Our target is Rof, a transcriptional antiterminator from a Gammaproteobacteria bacterium, and our binder is an antibody Fv. Every structure and outcome here comes from computational prediction, with nothing measured at the bench.

Here is the target: MGSEYESIDCSTYSEYELAIIWRQRLRLRWRDEDDLDHLEIVRPMDLETLRGEEFLIAQTASKERLRVRLDHILQAITLPEEAPENHSERHQ

And here is the starting design: VH: DVQLQESGPSLVKPSQTLSLTCSVTGDSVDGRISSWIRKFPGNRLEYMGFVYDPDLTFYNPSLKSRISITRDTSKNQYYLDLNSVTTEDTATYYCANILKNYWGQGTLVTVSA VL: DIVLTQSPATLSVTPGNSVSLSCRASQSIDIDVHWYQQKSHESPRLLIKYASTLESGIPSRFSGSGSGTDFTLSINSVETEDFGMYFCQQTYTRFATFGGGTKLEIK

Predicted complex (target, then binder):
């Protein structure tokens, strides 16, 4: 990877955490080290930190492991569905 | 690095509210999912719930009418309130961020007349 | 509610031998099972994520397998430091559930 890591804001990080816990799917757009954009629907699985850099670990639709540095993510949109909304917790 | 520390009373009477504080150092509670877990006598673990921001919480359905998890970002703390306790609420209480695998040391709370 | 049933409740083993611990879910939970170790007077320590992924810093003698309803934690050549409680946890639902635990003790 060619560039120095720049931390993302806390609220964006927490949206990934919530998506993991709620088993949500994301439409993820990211740019690789060759400046090429990718767009995939993924299931976020984990967040990793290695040597000060933070990564999203996700599973693609073909069940392959995807590992993307957070500052290379251009867009992440939570997709509706999968598990029905059946909770009576405090709502936003 | 990141440390979580539980604090609060070690003894609570039945029908009272159990109130605990988690103090966080080395990370911010702002923008983090903050959880409480308890371990009963006999080694059973129960996930109690989490708070993400003032209006986004998730509570174990078995506790939903009695539990409140809140936070104070200016103090870098989050809290557990469990109302109307009984002796069956006697447990070791942990604050944790399970995604980043950070756990407090745990605090034993006994509910006894 | 998803129930995780761990067996056996207690497992006695001589150091150097290998063991397997079982976690069975009351319904399919895909691979959304995680394994924790807890020694006396310590907080839980994550060992395995998503049924089979070894957490960083955990010795390679630990491994996990399974999907759906049947999951196994294996310890190859148990060391004295491995004795304690072992819990499985599911995160298939928003409300995570733990199993009842297996106590691993020296024989």
């Amino acid at each position: 990877m060619g560039s120095e890591y720049e931390s993302i804001d806390c609220s964006t990080y927490s949206e990934y955490e919530l998506a993991i816990i709620w088993r949500q799917r994301l439409r993820l757009r990211w740019r690789d080290e060759d400046d090429l954009d990718h767009l995939e629907i993924v299931r976020p699985m984990d967040l990793e930190t290695l040597r000060g850099e933070e990564f999203l670990i996700a599973q693609t639709a073909s069940k392959e492991r995807l590992r993307v540095r957070l500052d290379h993510i251009l867009q992440a949109i939570t997709l509706p569905e999968e598990a029905p909304e059946n909770h009576s917790e405090r709502h936003q | 690095d990141v440390q979580l520390q539980e604090s609060g009373p070690s003894l609570v009477k039945p029908s009272q509210t159990l109130s605990l504080t988690c103090s966080v150092t080395g990370d911010s509670v702002d923008g983090r999912i903050s959880s409480w877990i308890r371990k009963f006598p006999g080694n059973r673990l129960e996930y109690m719930g989490f708070v993400y921001d003032p209006d986004l919480t998730f509570y174990n359905p078995s506790l939903k009418s009695r539990i409140s998890i809140t936070r104070d970002t200016s103090k870098n703390q989050y809290y557990l309130d469990l109302n109307s306790v009984t002796t069956e609420d006697t447990a070791t209480y942990y604050c944790a961020n399970i995604l980043k695998n950070y756990w407090g040391q745990g605090t034993l709370v006994t509910v006894s007349a | 509610d998803i129930v995780l049933t761990q067996s056996p409740a207690t497992l006695s083993v001589t150091p150097g031998n290998s063991v397997s611990l079982s976690c069975r879910a009351s319904q399919s939970i895909d691979i959304d099972v995680h394994w924790y170790q807890q020694k006396s007077h310590e907080s839980p320590r994550l060992l395995i994520k998503y049924a089979s992924t070894l957490e960083s810093g955990i010795p390679s003698r630990f491994s996990g397998s399974g999907s759906g309803t049947d999951f196994t934690l294996s310890i190859n050549s148990v060391e004295t430091e491995d004795f304690g409680m072992y819990f499985c946890q599911q995160t298939y639902t928003r409300f995570a559930t733990f199993g009842g635990g297996t106590k691993l003790e020296i024989k």

Binder residues carry H: for the heavy chain or L: for the light chain, and target residues have no prefix. Numbering runs sequentially along each chain.

Let's see how it sits. The heavy chain covers a helical stretch, with H:I33, H:F50, H:L56 and H:L99 spread over E17, L18, I20, I21 and W22. H:R32 and H:K100 lean on Y13, while H:G31 and H:Y52 hydrogen-bond to S14 and S11. In the light chain, L:D30 pairs with R23, L:D32 with R23 and R43, and L:K49 with D46. L:Y50 holds M45, L:Y92 rests against R23, and L:R94 lies on W22. This is our first baseline.

## Variant 1: CDR-H1 and CDR-L3

We begin with H:I33Y, L:Y92N and L:R94W, and the modelled interface deteriorates sharply. The variant has no reliable pose, so we cannot read its contacts. Tyrosine may be too bulky where H:I33 meets E17, L18 and I21, but the partners of R23 and W22 change too. We keep the starting design.

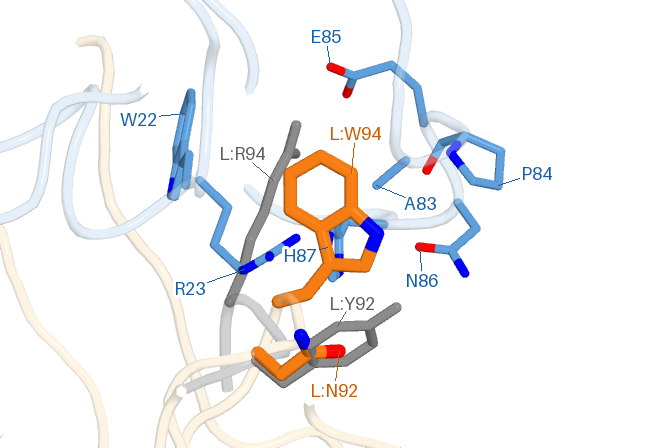
L:R94W and L:Y92N are laid onto the earlier pose near W22, R23 and E85, with old side chains gray, new ones orange and target residues blue. In every panel, a dashed line is a polar contact in that particular model; the text counts only contacts that most of the models share.

## Variant 2: Methionine and phenylalanine

Next come H:I33M and L:D32F. The predicted effect is strongly negative, and again the binder cannot be placed with confidence. Phenylalanine cannot reproduce the salt bridges from L:D32 to R23 and R43, a plausible cost, though methionine may also fit the helix poorly.

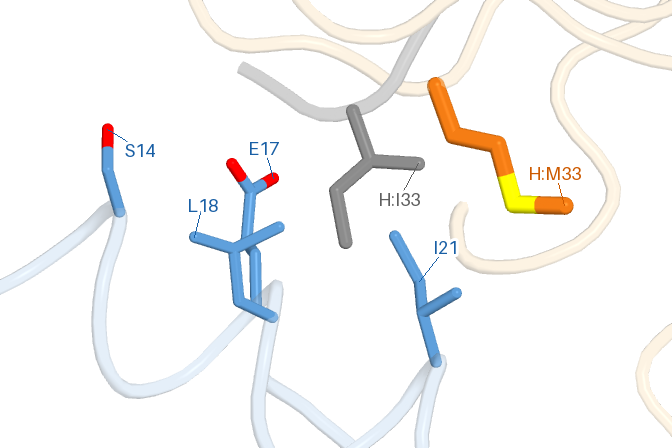
H:I33M is shown beside S14, E17, L18 and I21.

## Variant 3: Serine, glutamine and proline

With H:D30S, H:L56Q and L:Y50P, the modelled interface deteriorates. In a shifted pose, the proline still touches M45 but lacks tyrosine's hydrogen bond to its backbone. H:Q56 gives up leucine's contact with L18, and H:S30 only grazes C10. The losses seem to outweigh new packing between H:Y52 and L18.

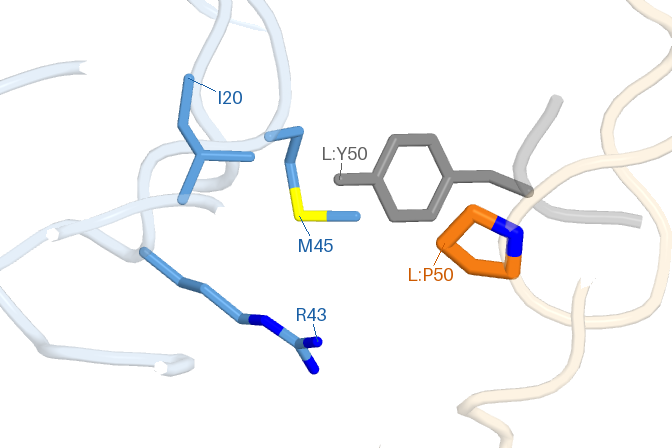
L:Y50P appears with I20, R43 and M45.

## Variant 4: Methionine, tyrosine and serine

Now take H:D30M, H:F58Y and L:R94S. The predicted effect is about neutral. H:Y58 reaches W22, H:Y52 picks up L18, and H:M30 brushes C10. L:S94 still touches W22, suggesting that this contact does not need a long, charged side chain. The baseline stays.

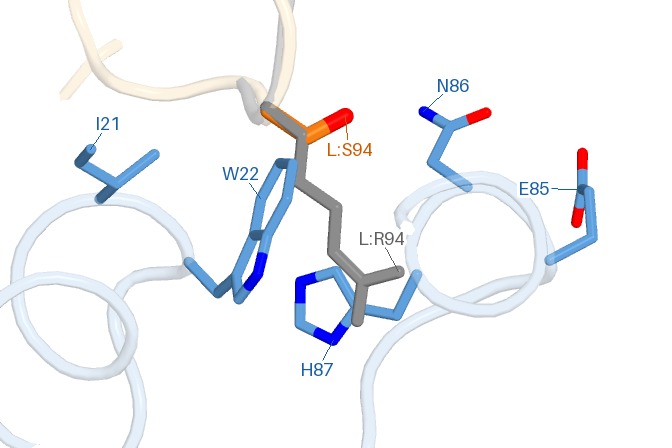
Here is L:R94S, with I21, W22 and E85 nearby.

## Variant 5: Arginine, valine and isoleucine

This variant combines H:D30R, H:D53V and H:L56I, and the modelled interface improves. Where H:D30 has no steady partner, H:R30 hydrogen-bonds to S7 and the backbone of I8, lies against Y13, and forms a salt bridge with E54. Arginine has the reach, hydrogen-bond donors and charge to suit this patch.

Neither H:V53 nor H:I56 makes steady contact, so arginine is the likeliest contributor, though it is not tested alone. All three substitutions enter the baseline.

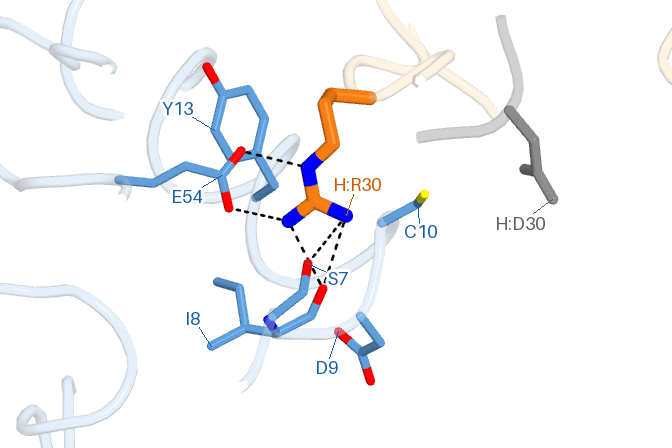
H:D30R is shown among S7, I8, Y13 and E54, with the old binder laid onto the new pose.

## Variant 6: Position 32 in each chain

What about H:R32A with L:D32Y? The predicted effect is strongly negative. Tyrosine rests against R23 and M45, but the salt bridges to R23 and R43 disappear. H:A32 lets go of S14 and bonds through its backbone to E17. The pose moves, and L:K49 loses its packing against D46. The new contacts appear to be poor compensation.

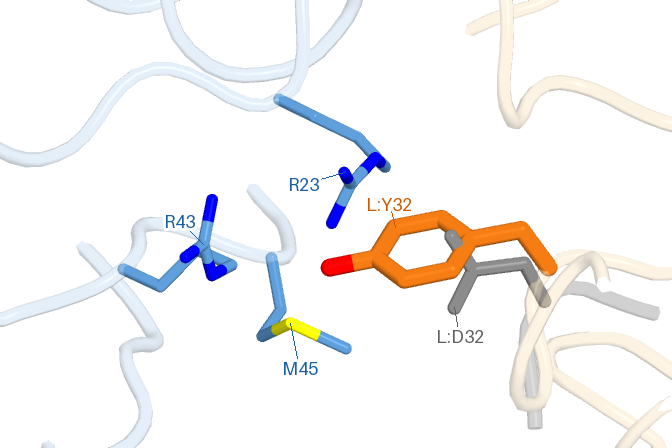
L:D32Y is drawn with R23, R43 and M45.

## Variant 7: Serine and phenylalanine

H:G31S and H:I56F leave the modelled interface essentially unchanged. Serine turns glycine's faint touch on E17 into a hydrogen bond, and phenylalanine reaches W22. Meanwhile, packing of H:F50 on L18 and of L:K49 on D46 is lost, so gains and losses may cancel. Neither substitution is kept.

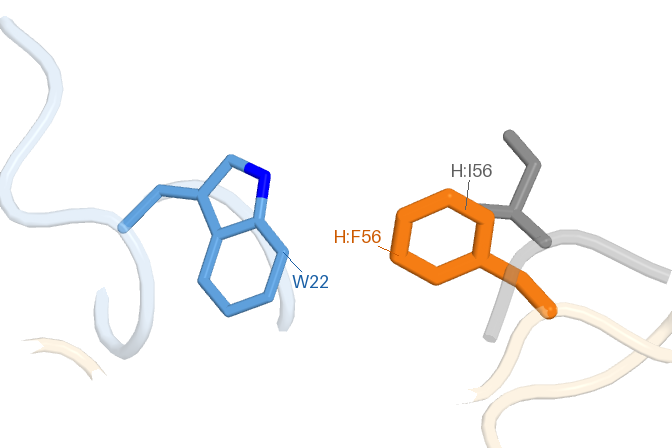
H:I56F appears next to W22.

## Variant 8: Phenylalanine, aspartate and asparagine

Introduce H:I33F, H:I56D and L:D32N, and the modelled interface deteriorates severely. With no trustworthy pose, we can only reason from the baseline. An aromatic ring may crowd E17 and L18, aspartate brings charge near a hydrophobic patch, and asparagine removes the charge facing R23 and R43.

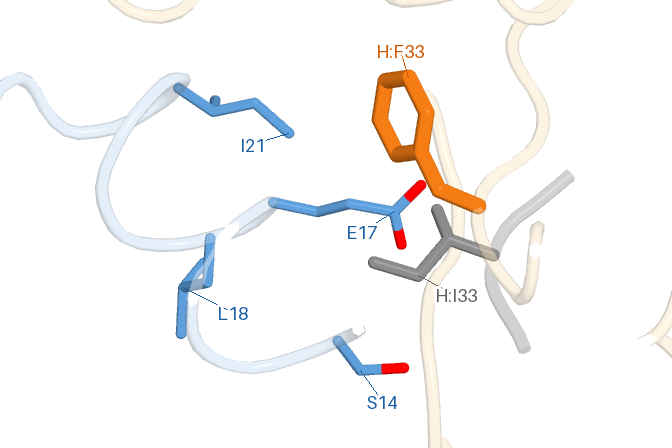
We see H:I33F with S14, E17, L18 and I21.

## Variant 9: Light-chain charges

For L:D30K, L:D32F and L:Y50K, the predicted effect is strongly negative. No dependable pose emerges. These substitutions remove acids and add lysines near R23 and R43, so repulsion is a reasonable guess. They also remove the tyrosine that bonds to the backbone of M45.

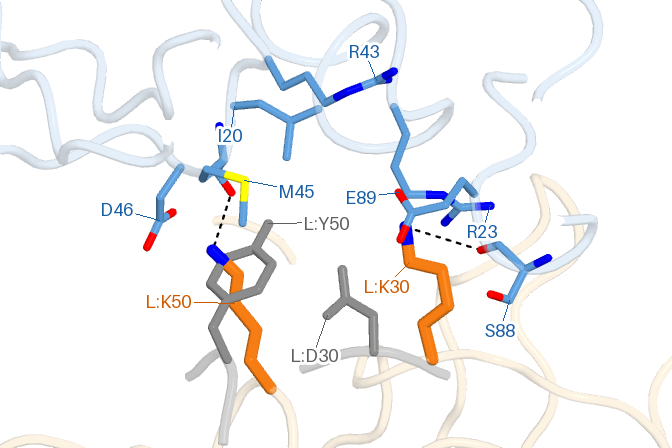
L:Y50K and L:D30K are shown with R23, R43, M45 and D46.

## Variant 10: Valine, methionine and asparagine

Here we have H:Y52V, H:L99M and L:D32N, and the modelled interface deteriorates sharply. As the pose shifts, valine keeps contact with S14 and L18, and methionine settles against I21. L:N32 hydrogen-bonds to R23 but cannot form aspartate's salt bridges. The two are similar in shape, so lost charge is a plausible cause, though not an isolated one.

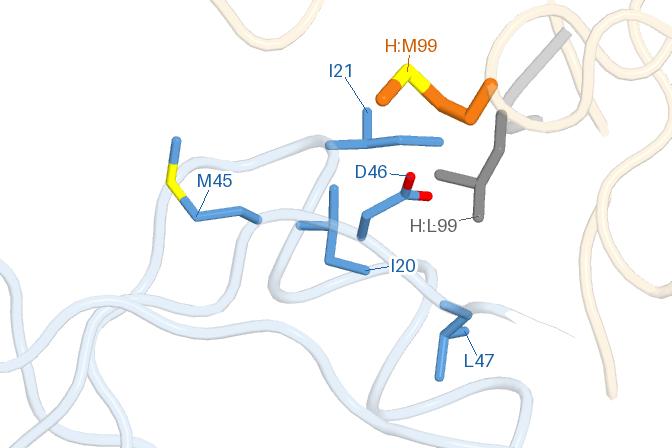
H:L99M is drawn among I20, I21, M45, D46 and L47.

## Variant 11: Tryptophan and arginine

H:R32W together with H:Y52R has a strongly negative predicted effect. In the baseline, H:R32 and H:Y52 sit against S14, and the tyrosine also touches L18. A bulky ring and a new charge may be hard to accommodate there, but the pose is too uncertain to tell.

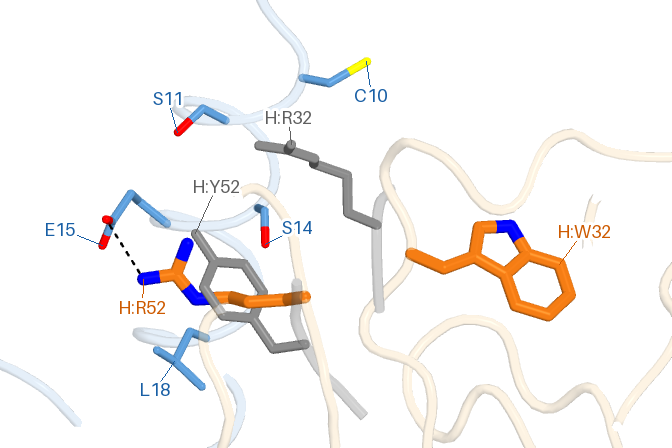
H:Y52R and H:R32W appear with C10, S11, S14, E15 and L18.

## Variant 12: Across the heavy-chain loops

With H:I33L, H:Y52N and H:I98L, the predicted effect is positive. H:L33 sits on I21, where isoleucine meets E17 and L18 instead. H:N52 only brushes L18, and H:L98 loses contact with E17 and I21. Elsewhere, H:R30 gains packing on I8 and H:K100 hydrogen-bonds to Y13.

The substituted residues touch less of the target, so their contacts do not explain the gain; perhaps their neighbours settle more comfortably. This becomes the baseline.

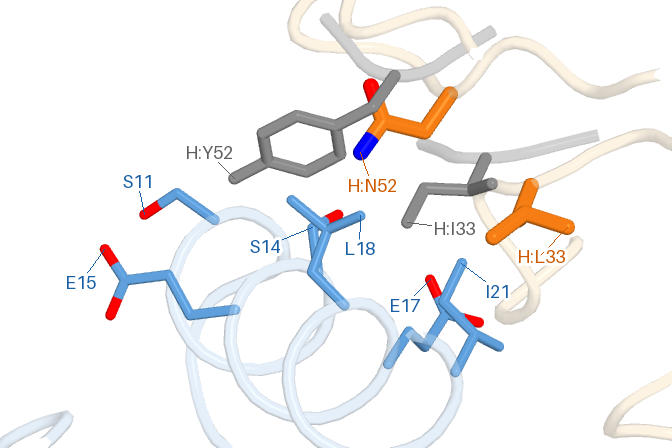
H:I33L and H:Y52N are shown alongside S14, E17, L18 and I21.

## Variant 13: Aromatics and arginines

Next are H:R32Y, H:F50R and H:F58W. The modelled interface deteriorates greatly. H:F50 covers L18, I21 and W22, whereas arginine merely skims I21 and W22, probably a poor match for that hydrophobic surface. H:Y32 gains contact with C10, Y13 and S14, but H:W58 finds no partner, and in the altered pose L:D32 loses R43.

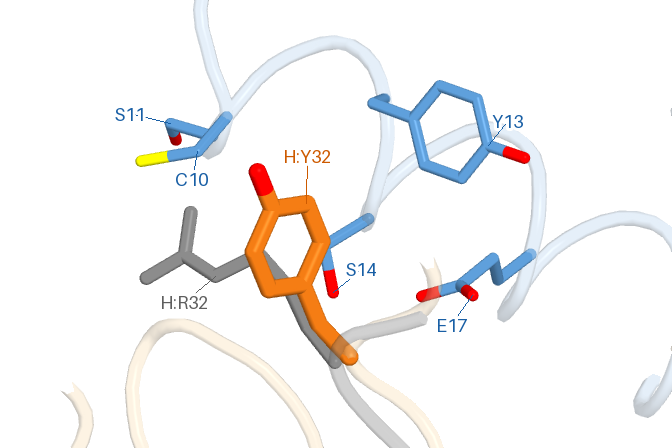
Here is H:R32Y with C10, S11, Y13, S14 and E17.

## Variant 14: Valine, isoleucine and lysine

The combination of H:R30V, H:P54I and L:Y50K has a strongly negative predicted effect. Valine loses arginine's whole network with S7, I8, Y13 and E54. L:K50 stays on M45 without the hydrogen bond and puts positive charge close to R43. The pose shifts, and new contacts, such as H:I54 on S11, apparently cannot compensate.

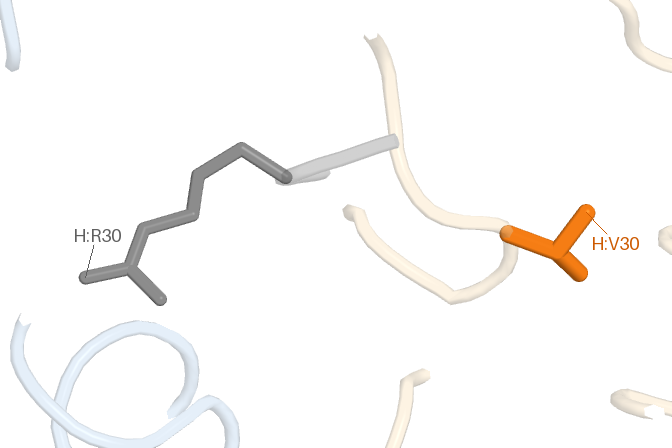
H:R30V is shown with the old binder laid onto the new pose and no target residue close enough to draw.

## Variant 15: Two arginines and a leucine

Under H:P54R, H:I56L and L:Y50R, the modelled interface deteriorates. Yet the local contacts look attractive: H:R54 pairs with E15, L:R50 keeps tyrosine's hold on M45 while pairing with D46, and H:L56 retains L18 and W22. The pose moves and L:D30 loses its salt bridge to R23, which offers at most a partial explanation.

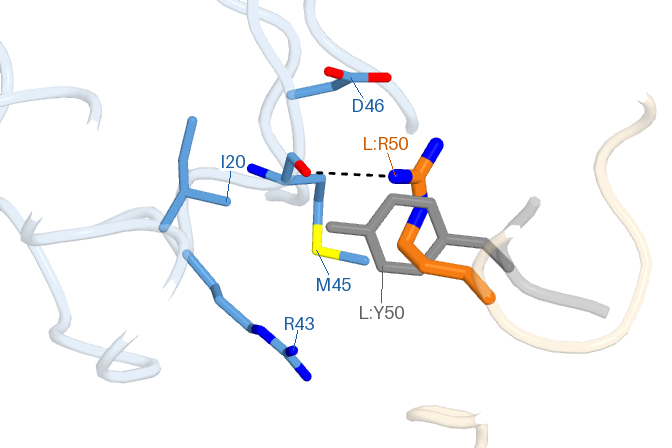
L:Y50R appears beside I20, R43, M45 and D46.

## Variant 16: CDR-H1 and CDR-H3

Consider H:G31T, H:R32E and H:L99Y. The predicted effect is negative. H:E32 touches C10 but places an acid near E17, which the arginine only brushes, so repulsion may contribute. H:Y99 lies on I20 and I21 in place of leucine's E17 and I21, and H:T31 has no steady partner.

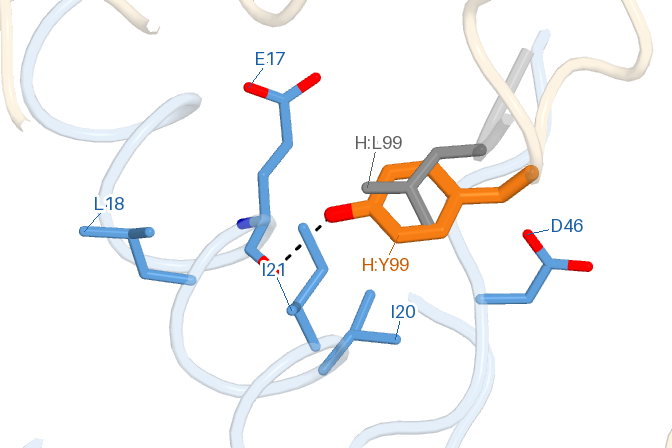
H:L99Y is drawn with E17, L18, I20, I21 and D46.

## Variant 17: Isoleucine and glutamate

Now we pair H:G31I with L:D30E, and the modelled interface improves. Glutamate preserves the salt bridge to R23, while isoleucine loses glycine's faint touch on E17. The pose shifts, and H:F50 leaves I21. The longer acid might allow a better seating, but the contacts give no clear reason. Both substitutions join the baseline.

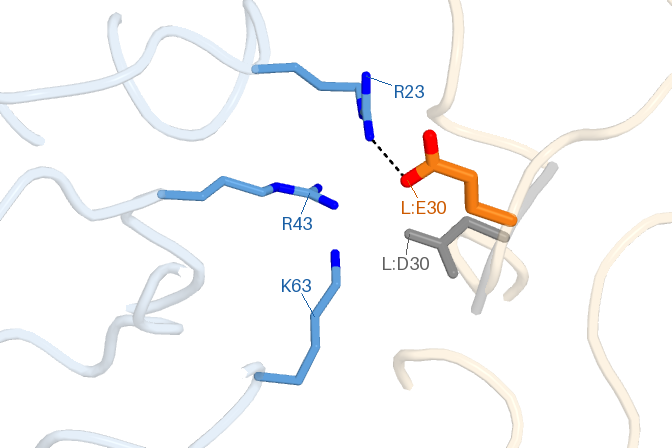
L:D30E is shown with R23, R43 and K63.

## Variant 18: Leucine and arginine exchanged

With H:L33R and L:R94L, the predicted effect is strongly negative. There is no credible pose to inspect. Arginine puts a charge where leucine meets hydrophobic I21, which seems unfavorable, though the change beside W22 may also matter. The baseline stays.

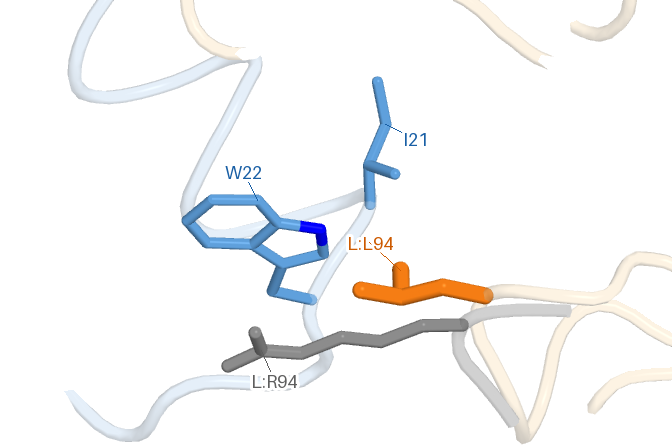
L:R94L is laid onto the earlier pose beside I21 and W22.

## The resulting design

The best design overall is variant 17, whose modelled interface is confidently placed and greatly improved over the start. It carries H:D30R, H:G31I, H:I33L, H:Y52N, H:D53V, H:L56I, H:I98L and L:D30E.

Here is its sequence: VH: DVQLQESGPSLVKPSQTLSLTCSVTGDSVRIRLSSWIRKFPGNRLEYMGFVNVPDITFYNPSLKSRISITRDTSKNQYYLDLNSVTTEDTATYYCANLLKNYWGQGTLVTVSA VL: DIVLTQSPATLSVTPGNSVSLSCRASQSIEIDVHWYQQKSHESPRLLIKYASTLESGIPSRFSGSGSGTDFTLSINSVETEDFGMYFCQQTYTRFATFGGGTKLEIK

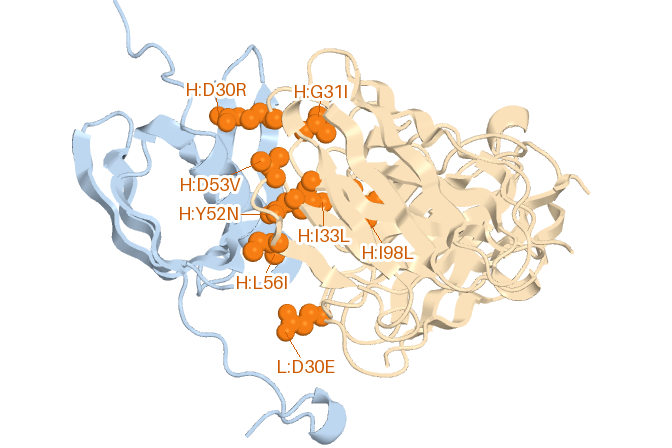
The whole final complex shows the target in pale blue and the binder in pale orange, with side chains that differ from the start as orange spheres.

So what does Rof want? Every variant changes several residues, so our lessons about single positions are inferences.

On the light chain, the predictions favor acids facing R23 and R43: aspartate at L:32, supported by glutamate at L:30. Every variant that replaces L:D32 has a strongly negative predicted effect. They also favor L:Y50, which lies on M45 and bonds to its backbone without bringing positive charge near R43. L:K49 pairs with D46, and L:Y92 covers R23.

On the heavy chain, they favor arginine at H:30, reaching S7, I8, Y13 and E54, with H:R32 kept beside C10 and S14, and H:K100 on Y13. Over L18, I21 and W22, they favor the hydrophobic set of H:L33, H:F50, H:I56 and H:L99. H:33 looks particularly selective: leucine and isoleucine fit, while variants carrying an aromatic residue, methionine or arginine there all lack a reliable pose. H:31 and H:56 appear more tolerant.

Finally, the predictions argue against putting charge on the hydrophobic patch, placing like charges near R23, R43 or E17, and gaining new contacts at the expense of the salt bridges to R23 and R43.